Nanobody variants against a phosphatase

The starting design is a 122-residue nanobody whose three CDR loops sit against a patch of helices and loops on a phosphatase.

Target sequence: MDLRPKTIFCDIDGTLVKHELPWKNVIPNKKLEILDGTIEKFSEWDAKGYYIILVTGRKESLRENTIKQLSEAGIIYDKLVMGIGGGPRVLINDNKPDGEKTAFAINIKRNIGIKGVEI

Starting nanobody: QVQLVESGGGMVQPGGSLRLSCAASGFTFSRFSMSWVRRAPGKGPEWVSTINRGGHVTYYADSVKGRFTISRDNAKNTLYLQMNSLKPEDTALYYCARGSLPRVKDLTDAHWGQGTQVTVSS

Structure prediction before any mutation:
Amino acid sequence: MDLRPKTIFCDIDGTLVKHELPWKNVIPNKKLEILDGTIEKFSEWDAKGYYIILVTGRKESLRENTIKQLSEAGIIYDKLVMGIGGGPRVLINDNKPDGEKTAFAINIKRNIGIKGVEI
Amino acid sequence: QVQLVESGGGMVQPGGSLRLSCAASGFTFSRFSMSWVRRAPGKGPEWVSTINRGGHVTYYADSVKGRFTISRDNAKNTLYLQMNSLKPEDTALYYCARGSLPRVKDLTDAHWGQGTQVTVSS
């Protein structure tokens, strides 16, 4: 079993903060509504030394506004990857030599939050 | 053993500056976010600032924003807090803590040091 810290790729809108209409959460200076479990889970994962990579379809031109919103929301992260496509997100990774899986996906209902996510 | 040792506190007049240091050992410092927390006389703990492992994401409590700057030197396993424009309400025992605490004011889930006293008085 690999005991090294995990790397988490995590969406923003609809996962960590409430997803409404796409344009509403990118209005300058708009305060994001934090979903259940966001802060608690991020604090837990950070304390375990996990790498947190935020991934979002928000356009690169919105980076400064997005960083400000994340800061005001108290969402800690290591990297912010913006401008990715709006379709399904697929992680491809090789298994360990003993067959242990190294790629996992967790789907949640939009706007339910991550309180129930176990990693 | 996780060990965090704060230093750099002292007495200073209002408007003055201090730079706190936190020497870390017993863990891989560069793998963790770090925070400063303070406790004023007769008050519970108050989160002050957090910095991510890479040093490029920083958060501050509203009461210190624009006056305090958190930084870290991962090569020296040291966390810093530059405190400018100090006010009497900044008087407190300052602790460094491993982990992110921007929305948590309770230190029970964090590893933290013994603290360094900052006193701001005329």

The structures and binding changes described here are computed predictions, not observations. Numbering is sequential along each chain, not by an antibody scheme.

In CDR1, S33 hydrogen-bonds to target D46. CDR2 covers target G74 to D78, with binder R53 forming a salt bridge to D78. CDR3 reaches target I39, D46 and I76. Every edit is to the binder, and each variant is built on and compared with the working design, the best so far.

S33R+S100L+P102L replaces two serines that hydrogen-bond to target D46 and a proline that grazes target G74. In terms of predicted binding, it is a step backward. No reliable pose emerges, possibly because the larger side chains crowd D46.

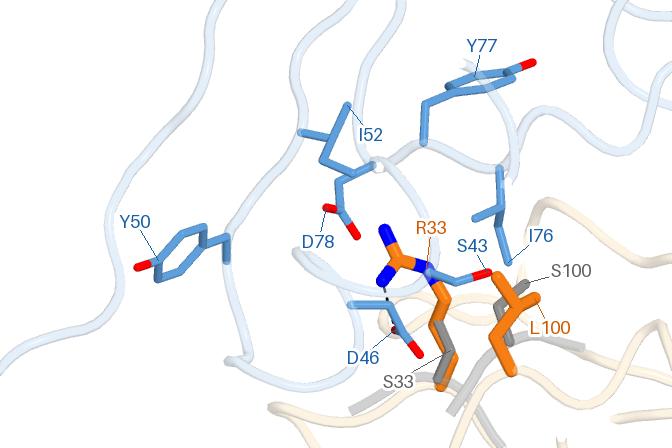
S33R and S100L near target D46 and I76, with old side chains gray, new ones orange and target residues blue. In every panel, a dashed line is a polar contact in that particular model; the text goes by what most predictions agree on, which may be fewer bonds.

V57A+S100R+A110G changes a valine resting on target Y77, the serine against target D46 and I76, and an alanine with no steady contact. The variant shows much poorer predicted binding. Its placement is uncertain, so contacts cannot explain the loss.

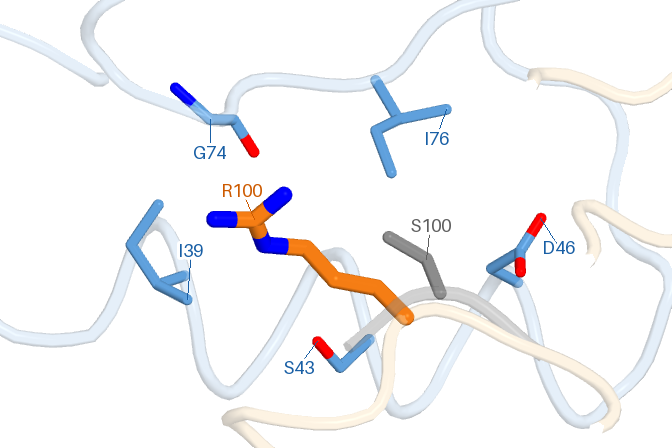
S100R near target S43, D46 and I76.

R53K+P102I alters the arginine that contacts target G49, Y50, Y51 and D78, and the proline beside target G74. The short version: better predicted binding, and both edits enter the working design. K53 forms salt bridges with both target D46 and D78, while I102 packs against G74. Either the added charge pairing or the fuller packing could account for the gain.

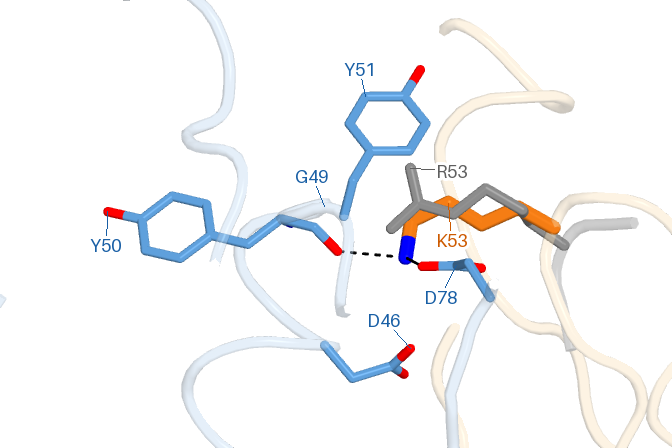
R53K with target D46, Y51 and D78.

K53H+V57L replaces that bridging lysine and the valine on target Y77. Once these edits are made, binding is expected to fall sharply. There is no dependable pose, but histidine is shorter and mostly uncharged, and probably cannot span both aspartates.

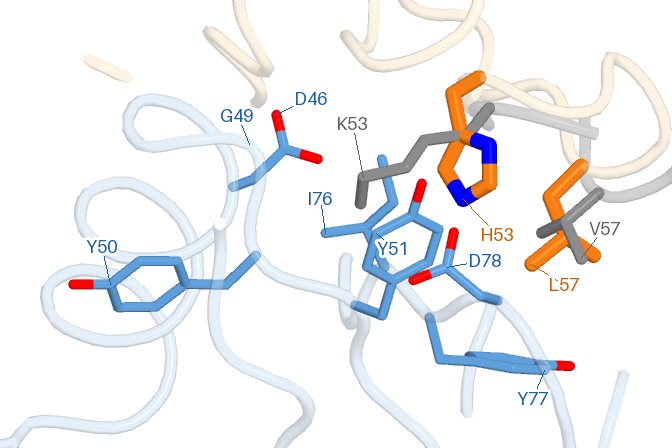
K53H and V57L near target D46, Y77 and D78.

K53F+V57F+S100H puts rings at the same two positions and at the serine by target D46 and I76. Predicted affinity is far lower than the working design's. The complex cannot be modelled with confidence; lost charge and added bulk are both plausible causes.

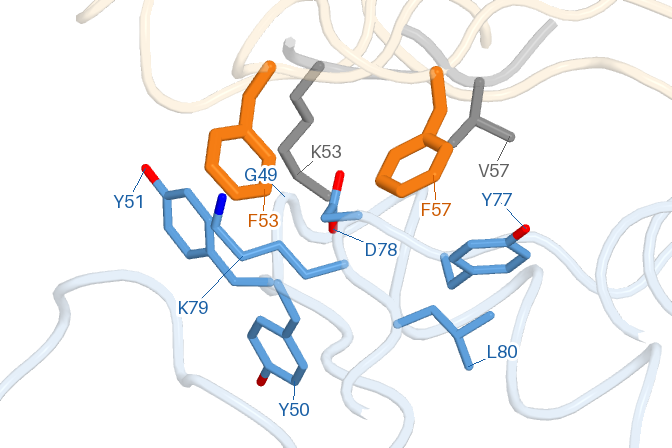
K53F and V57F near target Y51, Y77 and D78.

S33L+S100M+I102Y enlarges both serines at target D46 and the isoleucine on target G74. For modelled binding, this is a large step backward. No clear pose results. Leucine cannot make the side-chain hydrogen bond of S33, and the bigger residues may not fit.

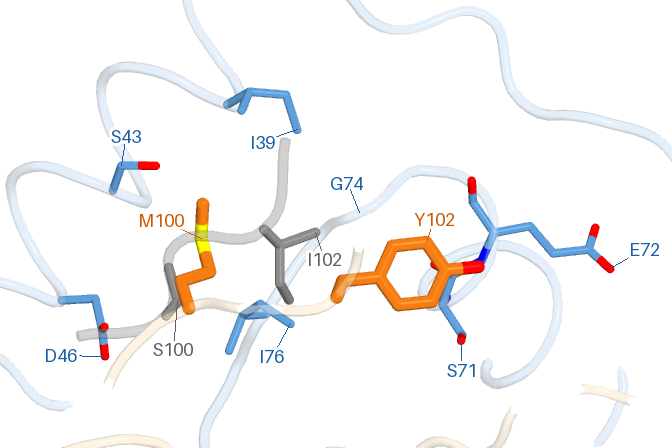
S100M and I102Y near target S43, G74 and I76.

R103Y replaces an arginine that lies against target I39 and A73 and hydrogen-bonds to the backbone of E72 and A73. The variant shows essentially unchanged predicted binding and is not kept. Y103 retains only the I39 contact, so ring packing may offset the lost bonds.

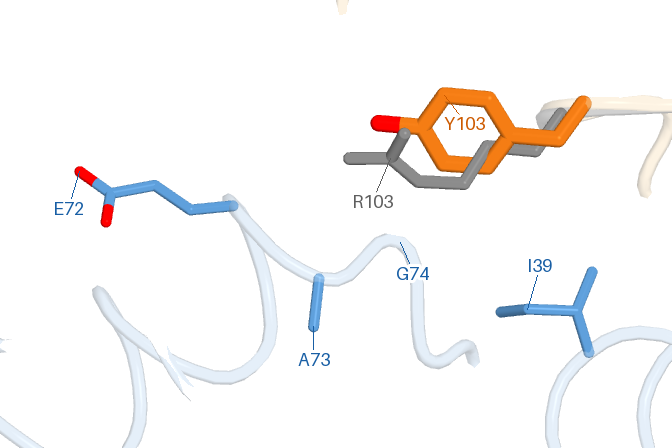
R103Y with target I39, E72 and A73.

S33A+L101A+I102M removes the hydroxyl bonded to target D46, trims a leucine with no stable contact, and changes the residue on target G74. In short, predicted binding is worse. A33 holds D46 only through its backbone, A101 brushes target S43, and M102 stays on G74. Binder V57 gains target I76, while binder R103 loses its bond to target E72. The missing hydroxyl may contribute to the decline.

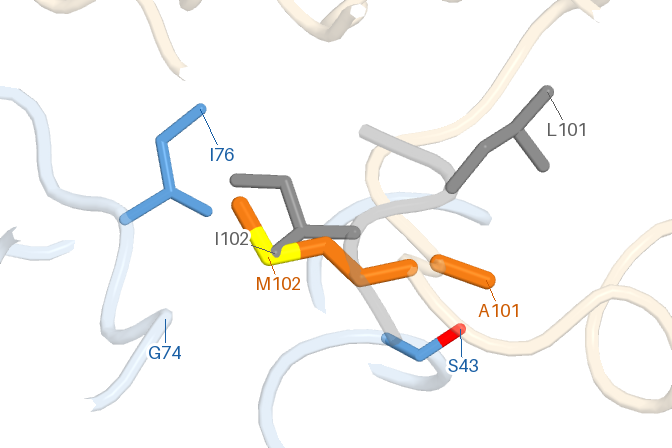
I102M and L101A near target S43, G74 and I76.

K53H alone replaces the lysine paired with target D46 and D78. With this edit, binding is expected to decrease greatly. No trustworthy pose remains. One edit is enough for the loss, which supports the idea that the two acids need a positive partner with a long reach.

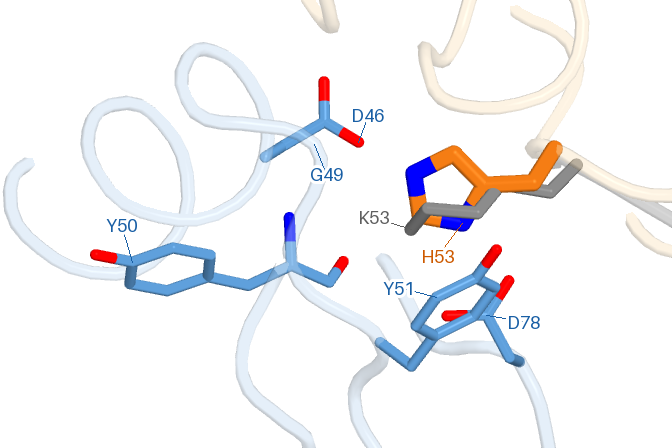
K53H with target D46 and D78.

F32H+S33T+R103Y changes the phenylalanine on target G49, the serine on target D46, and the arginine at target I39, E72 and A73. Computed affinity is higher, and all three edits join the working design. H32 bonds to the D46 backbone and touches target A47, while T33 holds D46 through both backbone and side chain. Y103 covers target I39, A73 and G74 and bonds to the A73 backbone. Binder S100 loosens from target D46 and I76, and binder K53 leaves G49. Since R103Y alone was neutral, the CDR1 bonds are a plausible source of the gain, though the edits may cooperate.

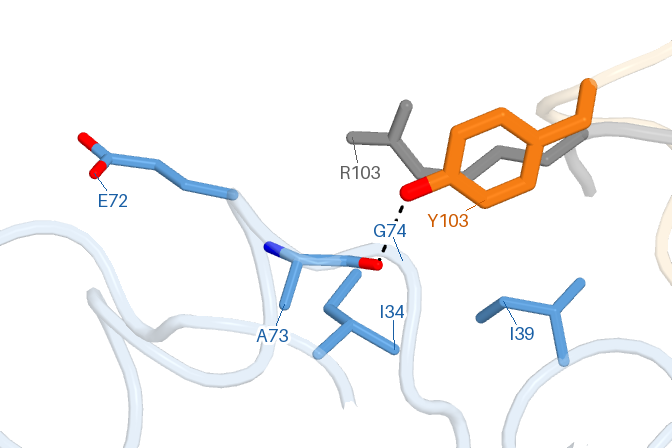
R103Y with target I39, A73 and G74.

R31Q+I51L+Y103L replaces an arginine on target P5 and Y51, an isoleucine just reaching target I76, and the tyrosine over target I39, A73 and G74. In terms of predicted binding, it is a setback. Q31 makes only glancing contacts, and L51 and L103 make no steady ones. Binder H32 loses its bond to target D46, although K53 regains target G49. Reduced packing at positions 31 and 103 may be responsible.

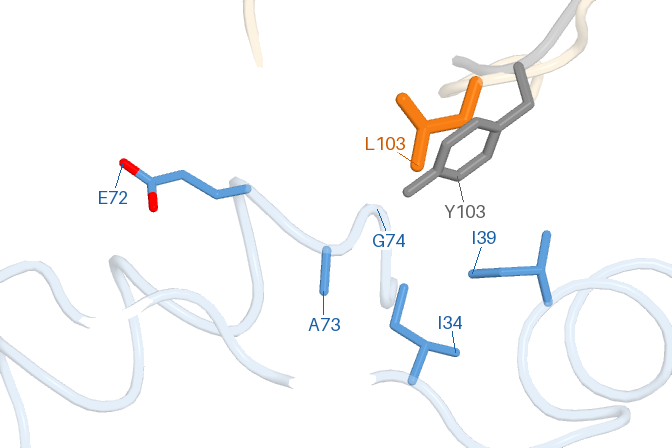
Y103L near target I39, A73 and G74.

H32F+T33A+V57A changes both CDR1 residues bonded to target D46 and the valine on target I76 and Y77. The variant shows poorer modelled binding. F32 disengages, A33 only skims the target, A57 keeps just Y77, and binder K53 loses its bridge to D46. Binder T58, K65 and S100 gain polar contacts with target S71, E72 and D46 respectively, but these apparently do not repay the losses.

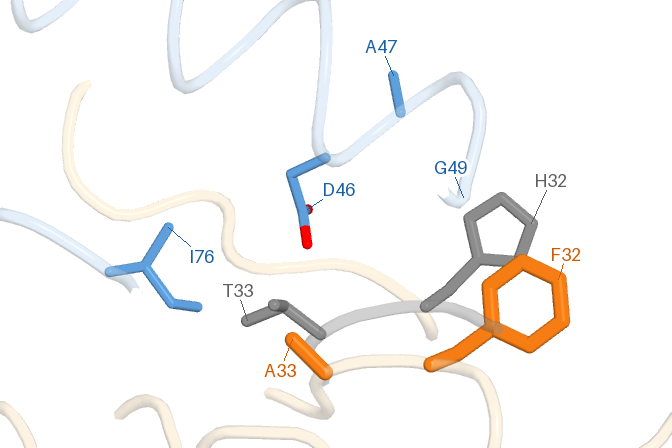
H32F and T33A near target D46, A47 and I76.

R31N+S100P replaces the arginine on target P5 and Y51 and a serine now only grazing target D46 and I76. The short version: no real change is predicted, and the working design stands. N31 makes faint contacts, while P100 rests on target S43 and D46, so a loss and a gain may cancel.

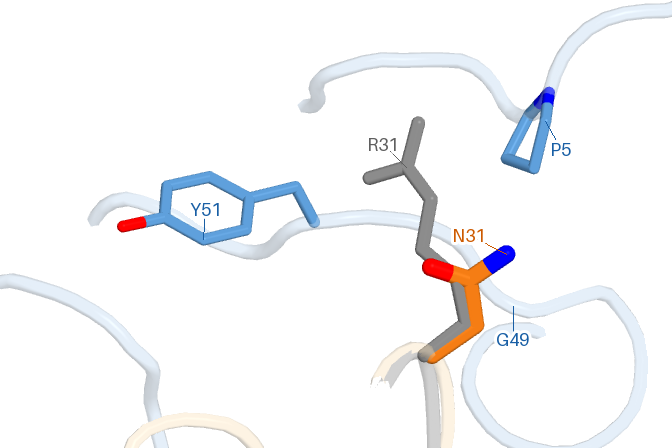
R31N near target P5, G49 and Y51.

S100E puts an acid in place of that same loosely engaged serine. Once it is in, binding is expected to decrease. E100 lies against target I76, and binder H32 loses target A47. A negative charge probably sits poorly next to target D46 and the nonpolar I76.

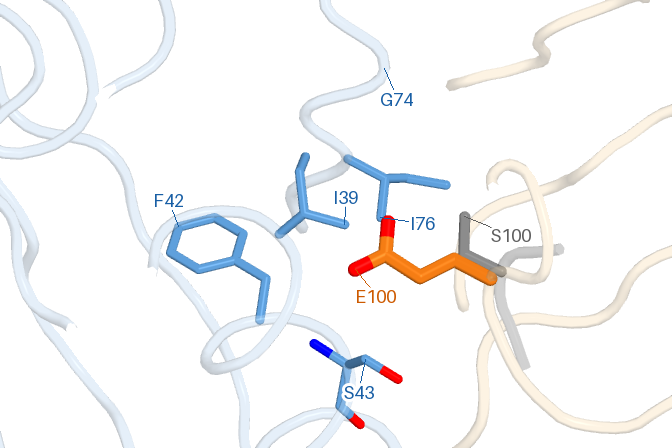
S100E near target S43, G74 and I76.

R31N alone shortens the residue lying on target P5 and Y51. Predicted affinity is lower than the working design's. N31 gains a hydrogen bond to Y51 but gives up the packing, suggesting that arginine's long chain is worth more here.

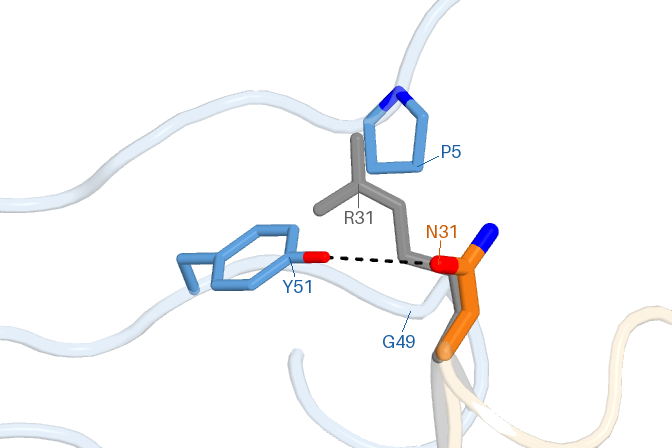
R31N with target P5 and Y51.

K53R+S100R+Y103T changes the lysine bridging target D46 and D78, the serine near target I76, and the tyrosine on target I39, A73 and G74. In predicted binding, it is a large step backward. R53 pairs with D78 but not D46, and T103 keeps only I39. R100 hydrogen-bonds to target I39, S43 and G74, yet binder H32 and T33 each lose a bond to D46, and H32 leaves target A47. The new bonds seem not to compensate for a weaker hold on D46.

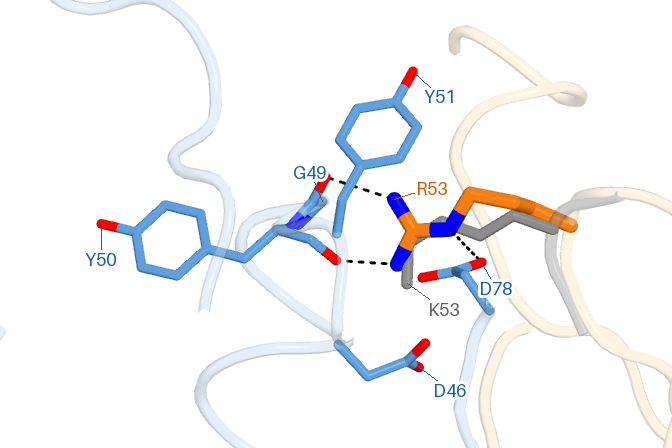
K53R with target D46, Y50 and D78.

T108G removes a CDR3 side chain with no lasting target contact. The variant shows about the same predicted binding and is set aside. G108 makes no steady contact either, which likely explains the indifference.

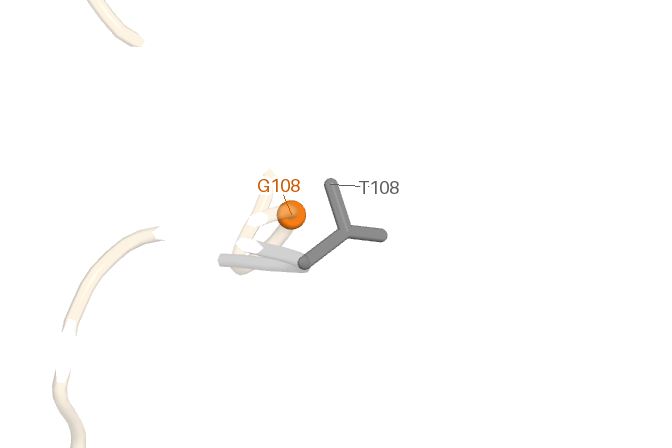
T108G, with no target residue close enough to draw.

S100P alone replaces the serine skimming target D46 and I76. In short, predicted binding is better, and the edit is kept. P100 packs against target S43 and D46. Its compact ring probably fills the space without crowding and may stiffen CDR3. This fits R31N having masked the benefit earlier.

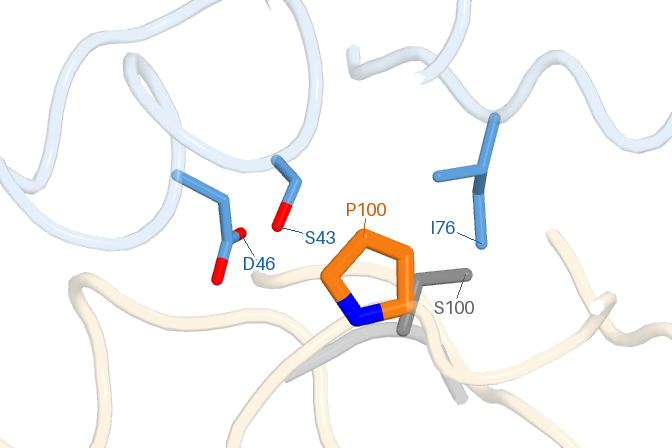
S100P with target S43, D46 and I76.

The best design overall carries F32H+S33T+R53K+S100P+P102I+R103Y. It is predicted to bind far better than the start, with a confidently modelled interface.

Final nanobody: QVQLVESGGGMVQPGGSLRLSCAASGFTFSRHTMSWVRRAPGKGPEWVSTINKGGHVTYYADSVKGRFTISRDNAKNTLYLQMNSLKPEDTALYYCARGPLIYVKDLTDAHWGQGTQVTVSS

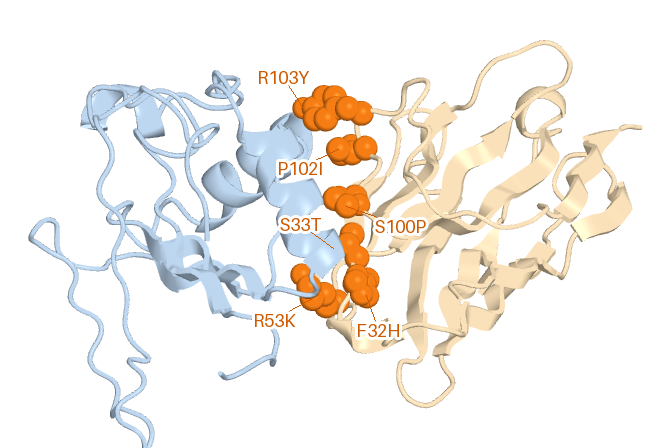
The final complex, with the target pale blue, the binder pale orange and the side chains that differ from the start as orange spheres.

The predictions favor a binder organized around target D46 and D78: lysine at binder position 53 to bridge both acids, and histidine at 32 and threonine at 33 to hydrogen-bond to D46. Around this polar center they favor close packing, with arginine at 31 on target P5, proline at 100 on target S43 and D46, isoleucine at 102 on target G74, and tyrosine at 103 over target I39 and A73. The choices at 32, 33, 53, 102 and 103 all arrived in combinations, so their separate gains are uncertain. Binder N52, H56, V57 and Y59 remain along target G74 to D78, and of these only V57 was varied.

The predictions argue most directly against histidine at 53, glutamate at 100 and asparagine at 31. Combined edits also suggest avoiding bulky residues at 33 and 100, loss of the hydroxyl at 33, and new contacts that come at the expense of the bonds to target D46.